The target is an SH3b domain-containing protein from Mesorhizobium.

Target sequence: MKFRFHAAAAFAVASTVLAFIGQSHATVFAAWQVTNLPFGDTLNVRKYPAGSSQRQAAYPNGAVLQMTGRCTGGINLLDIGKQPVWKQEQKIRYRWCEVWHDPAQNGNFVTGWVYGKYITPH

Starting minibinder sequence: MTEEERKEFVKKAEEAIEALEKLPDSEEVRFLLVVAKQLLEEAGEGGERAKSSLNFIIARIKQLQ

Modelled complex:
Amino acid sequence: MKFRFHAAAAFAVASTVLAFIGQSHATVFAAWQVTNLPFGDTLNVRKYPAGSSQRQAAYPNGAVLQMTGRCTGGINLLDIGKQPVWKQEQKIRYRWCEVWHDPAQNGNFVTGWVYGKYITPH
Amino acid sequence: MTEEERKEFVKKAEEAIEALEKLPDSEEVRFLLVVAKQLLEEAGEGGERAKSSLNFIIARIKQLQ
Repeated sequence: MKFRFHAAAAFAVASTVLAFIGQSHATVFAAWQVTNLPFGDTLNVRKYPAGSSQRQAAYPNGAVLQMTGRCTGGINLLDIGKQPVWKQEQKIRYRWCEVWHDPAQNGNFVTGWVYGKYITPH
Repeated sequence: MTEEERKEFVKKAEEAIEALEKLPDSEEVRFLLVVAKQLLEEAGEGGERAKSSLNFIIARIKQLQ
């Protein structure tokens, strides 16, 4: 059996489950993908963890953002990464999560906040 | 992922871990280190997802150095 070879998605999709039998994937993901927005909508990255705060940038479904690990409500991805992906998503659903992004596209990452409902591990 | 790509991935992950361990302790460094160690343990089995995370970690290390 392969030691914990799967993020949940990779495990299910690749049918590589053959080596991780009896193991739940406790994975901390840095890369998360924008998802579940209505067609044509974008996810705002904001200066503060509130919908009223200044927008730094906006990203469409499929864009990849890099989590810092901090979310509001005292949630840290290091602490919840021991849980299945669906549960991690549920815990951050109504939280703002801090991300690195490069809105100037110059290689310099800056932080901002996104609403957790619209992100899933990439 | 080809075997050659996997070996390169492993080498890069090991180098990233080593670099992170030399940086001052911080919440960011701790987070990146946990992720890098997981990527190494999985040996690139995550495909493009794993490559994306590792490339980001490497880029962030350069900013922190």

Nothing here is measured; all structures and outcomes are computed predictions.

## Round 1: S52N

With S52N in its third helix, the binder is predicted to form a less stable complex than the starting design, which is the first baseline. Ser52 only brushes target Ala31, Val64, Gln66 and His122. The variant cannot be placed reliably on the target, so no contacts explain the cost of the larger amide. Serine stays.

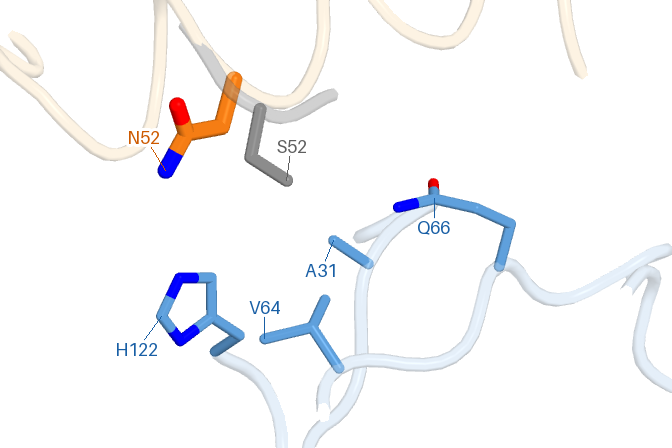
S52N beside target Ala31, Val64, Gln66 and His122, with the old side chain in gray, the new one in orange and target residues in blue. In every panel, a dashed line is a polar contact in that particular model; a bond that most other predictions lack is treated as absent in the text.

## Round 2: S53A

The predicted binding outlook for S53A, also in helix 3, is negative. Ser53 makes only glancing contact with target Ala31, and the alanine variant has no dependable binding position. The hydroxyl may matter more than that light contact suggests. The baseline is unchanged.

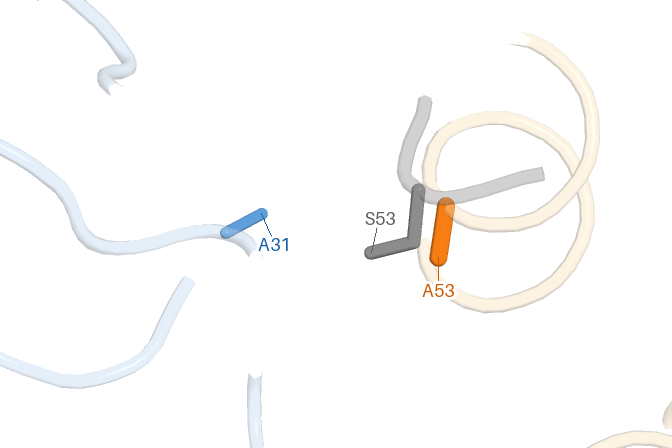
S53A next to target Ala31.

## Round 3: V35A and S52A

Together, V35A and S52A reduce predicted affinity, and neither is kept. Val35, in helix 2, rests against target Val28 and Ala30, while Ser52 only grazes the target. The variant's placement is uncertain. Trimming valine plausibly removes useful hydrophobic packing, but the two replacements cannot be judged separately.

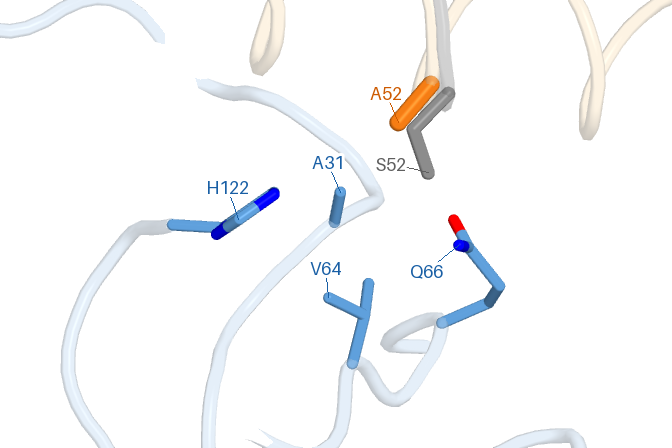
S52A among target Ala31, Val64, Gln66 and His122.

## Round 4: K7Q and F9I

Once K7Q and F9I are introduced, the design is predicted to bind far more tightly. Both sit in helix 1, and neither position touches the target consistently before or after, so contacts do not explain the gain. Removing a charge and exchanging a ring for a branched aliphatic group might alter how the binder's helices settle together. Both enter the baseline, with their separate contributions unknown.

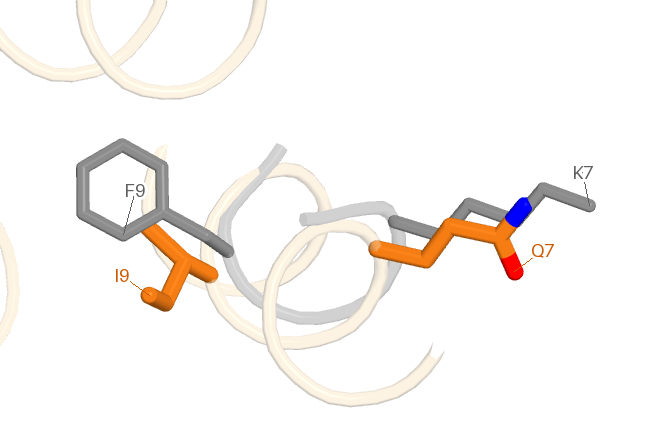
K7Q and F9I, with no target residue near enough to draw.

## Round 5: S53P

After S53P, the binder is expected to show a large loss in affinity relative to the baseline. Ser53 lightly touches target Ala30, Ala31 and Gln66, whereas proline presses against Ala31. Proline lacks the backbone NH that a helix uses for hydrogen bonding, so strain in helix 3 probably outweighs that packing. Ser53 remains.

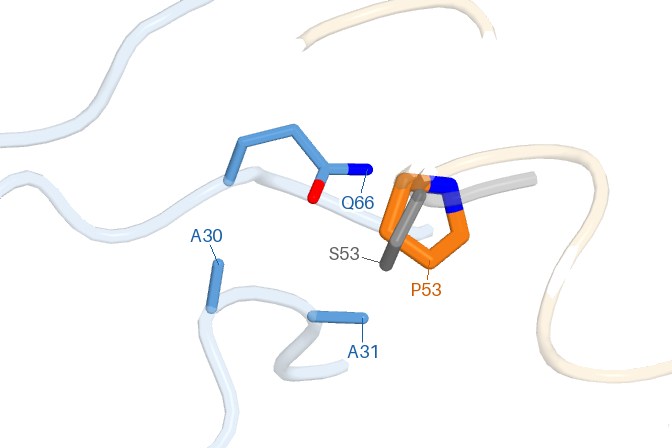
S53P with target Ala30, Ala31 and Gln66.

## Round 6: E28S and F31H

If the binder acquires E28S and F31H in helix 2, the modelled complex is far less stable. Glu28 lies against target Trp100, a contact that serine does not maintain. Phe31 nestles among target Val28, Ala30, Met67, Thr68, Gly69 and Leu78, of which histidine keeps only Thr68.

The binder shifts: its Ser52 gains a hydrogen bond to target Gln66, but its Glu27 leaves target Arg70 and its Gln38 loses a hydrogen bond to the target's Val28 backbone. A smaller, more polar ring probably suits this largely nonpolar patch poorly, though E28S may share the blame. Both are dropped.

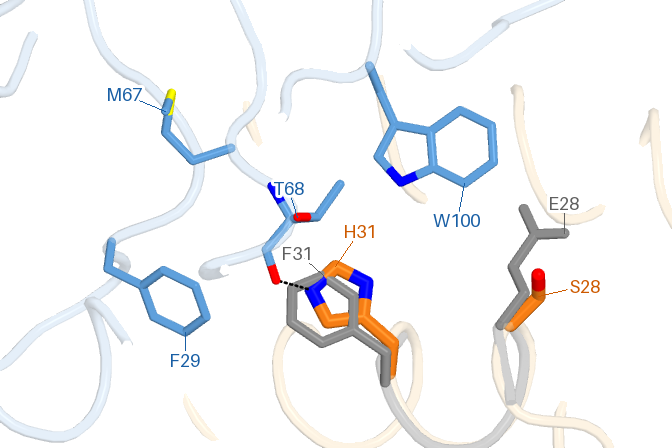
F31H and E28S near target Phe29, Met67, Thr68 and Trp100, with the old binder overlaid on the new pose.

## Round 7: S52N

On the baseline carrying K7Q and F9I, the computed binding outlook for S52N is positive. Ser52 merely skims target Val64 and Gln66. Asn52 reaches target His122, packing against it and hydrogen bonding to its backbone, while its own backbone bonds to target Gln66. The longer amide seems to bridge a gap that serine cannot, and S52N is carried forward. The contrast with round 1 suggests that its value depends on the rest of the binder.

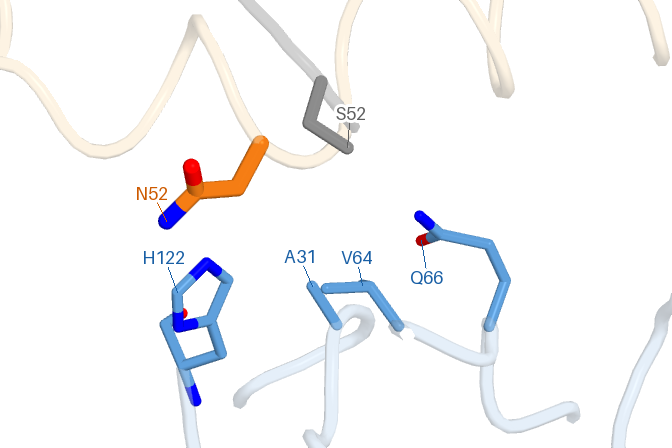
S52N with target Ala31, Val64, Gln66 and His122.

## Round 8: E45D

The E45D replacement in helix 2 sharply reduces predicted affinity. Neither acid holds a lasting target contact, yet binder Asn52 loses its interactions with target Gln66 and His122. Aspartate keeps the charge but is shorter and less favorable in helices, so it may disturb the neighboring helix indirectly. Glu45 is retained.

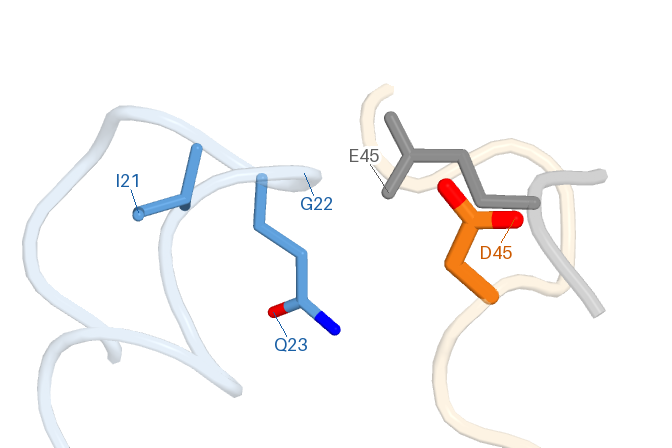
E45D with target Ile21, Gly22 and Gln23.

## Round 9: F31R and Q63H

With F31R and Q63H in place, the design becomes a far weaker binder in the prediction. In the baseline, Phe31 occupies the patch around target Ala30, Met67 and Leu78, and Gln63, late in helix 3, leans on target Asn108. No reliable arrangement emerges for the variant. A charge in the phenylalanine's site is a likely problem, although Q63H could also contribute. Neither is adopted.

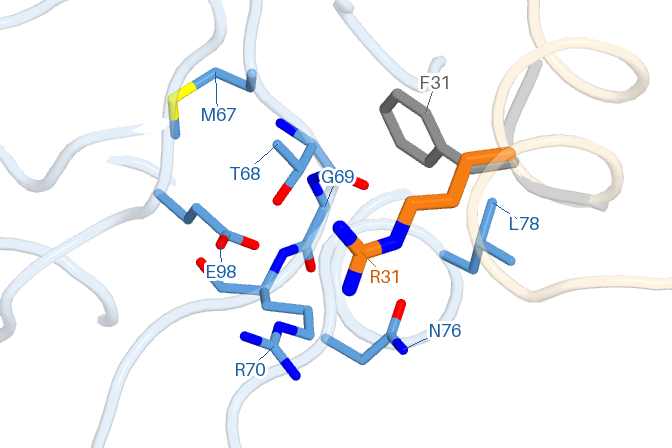
F31R overlaid on the earlier design's pose, with target Met67, Thr68, Gly69, Arg70, Asn76, Leu78 and Glu98.

## Round 10: V34K and Q38S

After V34K and Q38S in helix 2, computed affinity falls far below the baseline. Val34 contacts target Leu78, while Gln38 lies along target Thr27 and Val28 and hydrogen bonds to the latter's backbone. The variant cannot be positioned with confidence. The new charge, the shortened polar side chain or both could be responsible, and the pair is discarded.

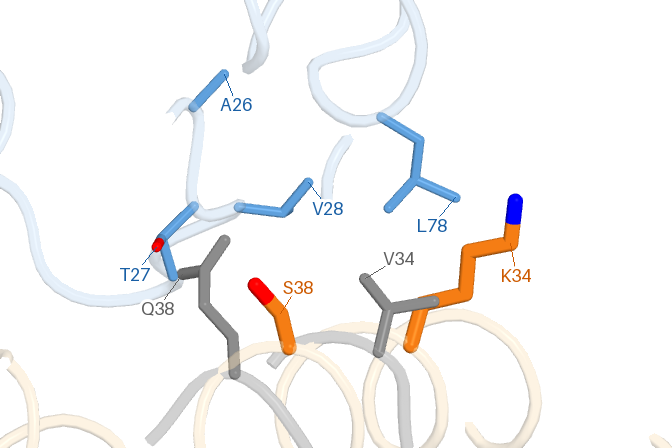
Q38S and V34K with target Ala26, Thr27, Val28 and Leu78.

## Round 11: E41N

Assuming the binder takes on E41N in helix 2, the complex is expected to be much less stable. Neither side chain engages the target steadily. Binder Phe31 picks up target Leu77 and binder Arg49 picks up target His122, but binder Asn52 loses its hold on target Gln66 and His122. As with E45D, a poorer helix former may be acting at a distance. Glu41 stays.

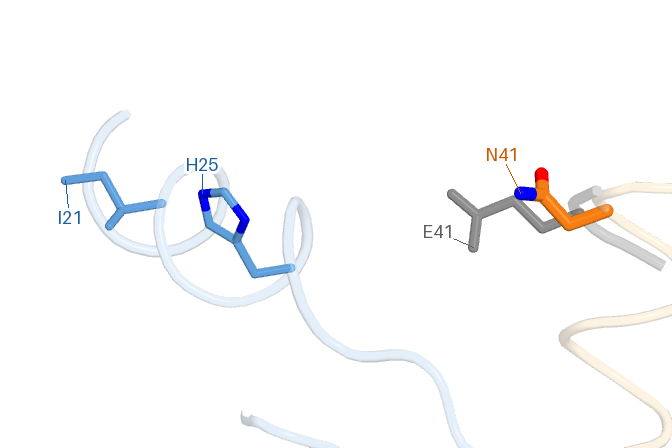
E41N with target Ile21 and His25.

## Round 12: E28Y and Q38G

The modelled outlook for E28Y with Q38G is strongly negative. Tyr28 keeps the glutamate's contact with target Trp100, and adds packing with target Phe109 and a hydrogen bond to target Gln66. Gly38 gives up the glutamine's grip on target Thr27 and Val28, only grazing Gln23 and Ala26.

The binder moves, taking its Glu27 from target Arg70 to Trp100, and its Phe31 from target Val28 and Ala30 to Phe29 and Gln66. The tyrosine's new contacts may come at the expense of the overall fit. The baseline stands.

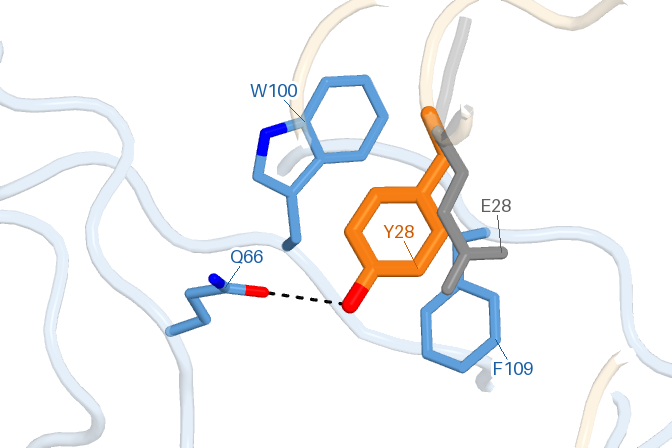
E28Y with target Gln66, Trp100 and Phe109, the old binder superimposed on the new pose.

## Round 13: Q38G

On its own, Q38G enhances predicted affinity and joins the baseline. Glycine surrenders the packing and backbone hydrogen bond at target Val28 and scarcely reaches Thr27. Elsewhere, binder Phe31 trades target Val28 for Leu77 and Trp100, binder Leu39 gains target Phe29, and binder Glu27 leaves target Arg70.

Removing the side chain seems to let helix 2 settle into better hydrophobic packing. This also points to E28Y, alone or through the combination, as the trouble in round 12.

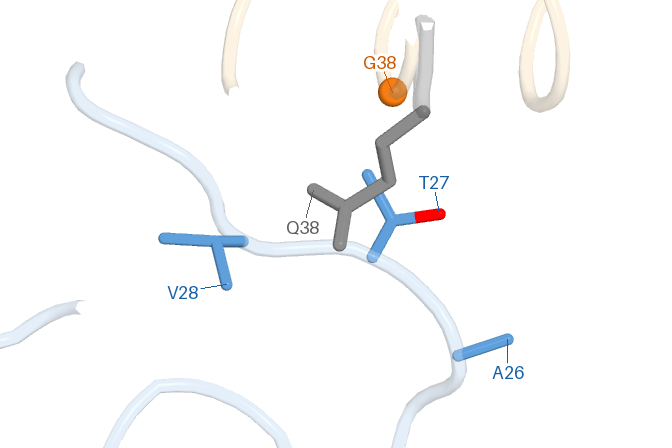
Q38G facing target Ala26, Thr27 and Val28.

## Round 14: G38E

Once G38E is introduced, binding is predicted to be much weaker. Unlike glycine, glutamate lies firmly against target Ala26, Thr27 and Val28 and bonds to the Val28 backbone. Binder Glu27 gains a hydrogen bond to target Asn76, and binder Phe31 regains Val28 but loses Leu77. Binder Leu39 and Glu42 both leave target Phe29. A long side chain here apparently obstructs packing that is worth more than its own contacts, so Gly38 is kept.

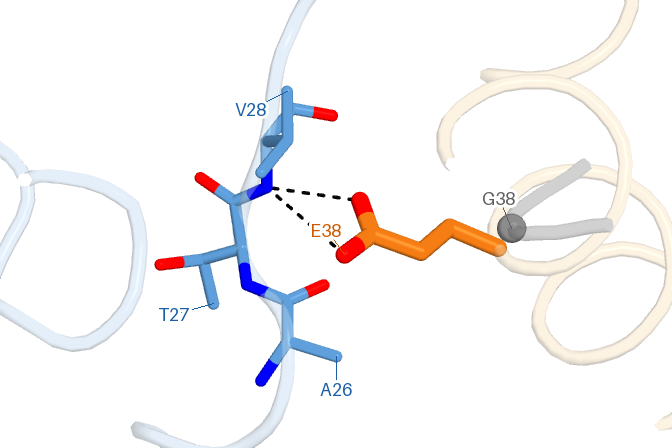
G38E facing target Ala26, Thr27 and Val28.

## Round 15: E42F

After E42F in helix 2, the binder shows a large computed loss in affinity. Glu42 rests on target Phe29, but the new ring goes to target Ala26 and Thr27 instead, and binder Glu45 bonds to the Ala26 backbone. Binder Val34 and Val35 lose target Val28 and Ala30, respectively, and binder Asn52 loses its bond to target Gln66. The bulky ring may draw the helix out of its seat. It is not carried forward.

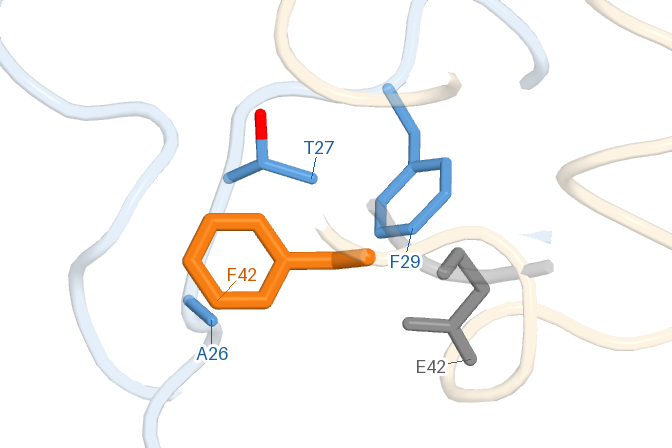
E42F with target Ala26, Thr27 and Phe29.

## Round 16: V34K

If the binder acquires V34K alone, the predicted complex is far less stable. Val34 touches both target Val28 and Leu78, whereas lysine retains only Leu78. A compact, branched hydrophobe probably fits between these nonpolar residues better than a flexible, charged chain. Valine stays. V34K may also account for round 10, leaving the effect of Q38S unresolved.

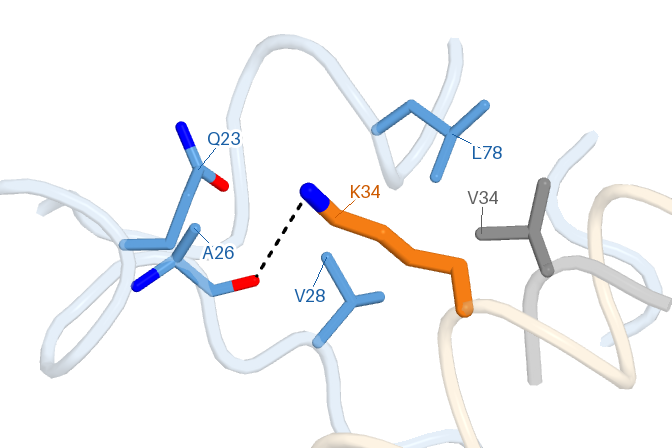
V34K with target Gln23, Ala26, Val28 and Leu78.

## Round 17: A59H

For A59H in helix 3, the predicted binding outlook is negative. Histidine preserves alanine's contact with target Phe109 and adds a hydrogen bond to the target's Gly107 backbone. Binder Glu27 and Phe31 regain target Arg70 and Val28, respectively. However, binder Gln63, a helical turn away, loses both target Asn108 and its bond to the Phe109 backbone. The ring may displace this useful neighbor, and Ala59 is retained.

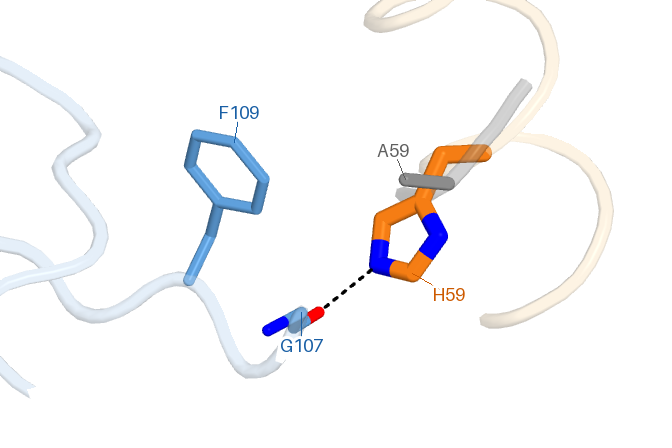
A59H beside target Gly107 and Phe109.

## Round 18: N52S

The N52S replacement is roughly neutral for predicted affinity. Serine forfeits the asparagine's hydrogen bonds to target Gln66 and His122 and its packing on His122, making only faint contact with target Phe29, Ala31 and Gln66. The contacts do not explain why this costs so little; perhaps the seating adopted with Gly38 relies less on them. The baseline keeps Asn52.

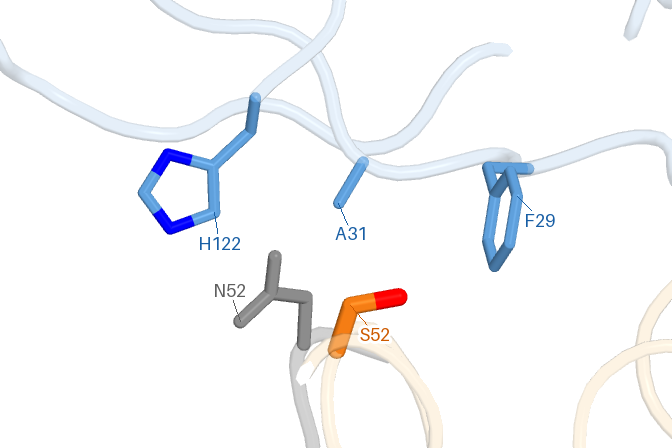
N52S with target Phe29, Ala31 and His122.

## Round 19: Q63S

With Q63S, the design is expected to become a far weaker binder. Gln63 lies against target Asn108 and hydrogen bonds to the Phe109 backbone, while serine holds no consistent contact. The binder shifts, and its Phe31 loses target Ala30, Leu77 and Trp100, although its Glu28 bonds to target Gln66 and its Val35 gains target Val28 and Phe29. Glutamine's reach probably anchors this end of helix 3, and Gln63 stays.

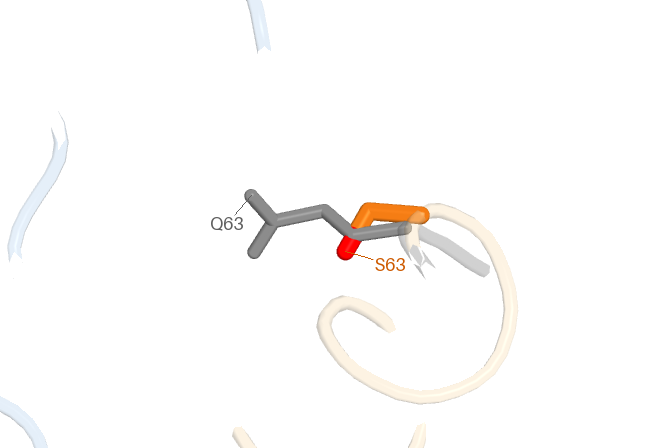
Q63S with the old binder overlaid on the new pose and no target residue near enough to draw.

## The resulting design

The best design overall comes from round 13 and carries K7Q, F9I, Q38G and S52N. It is predicted to bind far better than the start, with a confidently modelled interface.

Final sequence: MTEEERQEIVKKAEEAIEALEKLPDSEEVRFLLVVAKGLLEEAGEGGERAKNSLNFIIARIKQLQ

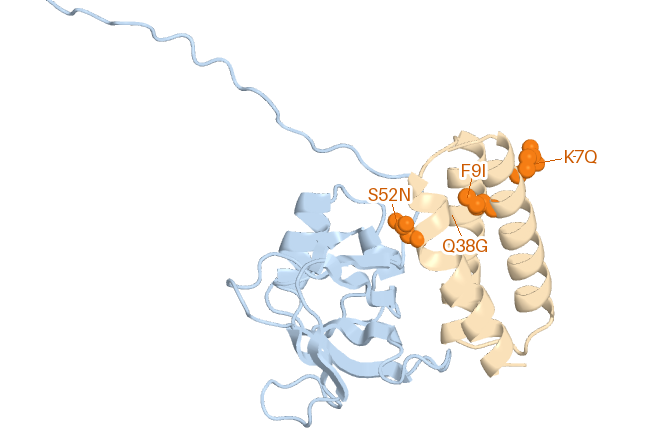
The whole final complex, with the target in pale blue, the binder in pale orange and side chains that differ from the start as orange spheres.

## What this target wants

The predictions favor a hydrophobic face on binder helix 2. Its center is Phe31, set among target Ala30, Met67, Thr68, Gly69, Leu77, Leu78 and Trp100. Compact binder valines flank it, Val34 on target Val28 and Leu78, and Val35 on target Ala30. Glycine at binder position 38 appears to make room for Leu39 and Glu42 to meet target Phe29. Binder Glu28, Leu32, Phe56 and Arg60 gather around target Trp100.

On helix 3, they favor polar side chains of suitable length. Binder Ser53 hydrogen bonds to target Gln66 and the Ala31 backbone, and binder Gln63 reaches the backbone of target Phe109, with the small Ala59 alongside. Binder Arg49 and Asn52 bond to the backbone of target His122, though serine serves about as well at 52 in the final design.

Away from the interface, the predictions support keeping binder Gln7 and Ile9 as a pair, and glutamate at 41 and 45. They disfavor lysine at 34, long side chains at 38, phenylalanine at 42, alanine or proline at 53, histidine at 59 and serine at 63. Polar or charged residues at 31 and tyrosine at 28 also look unfavorable, though they appear only in paired replacements. Throughout, they tend to favor preserving the fit of both helices over adding a local hydrogen bond that disturbs it.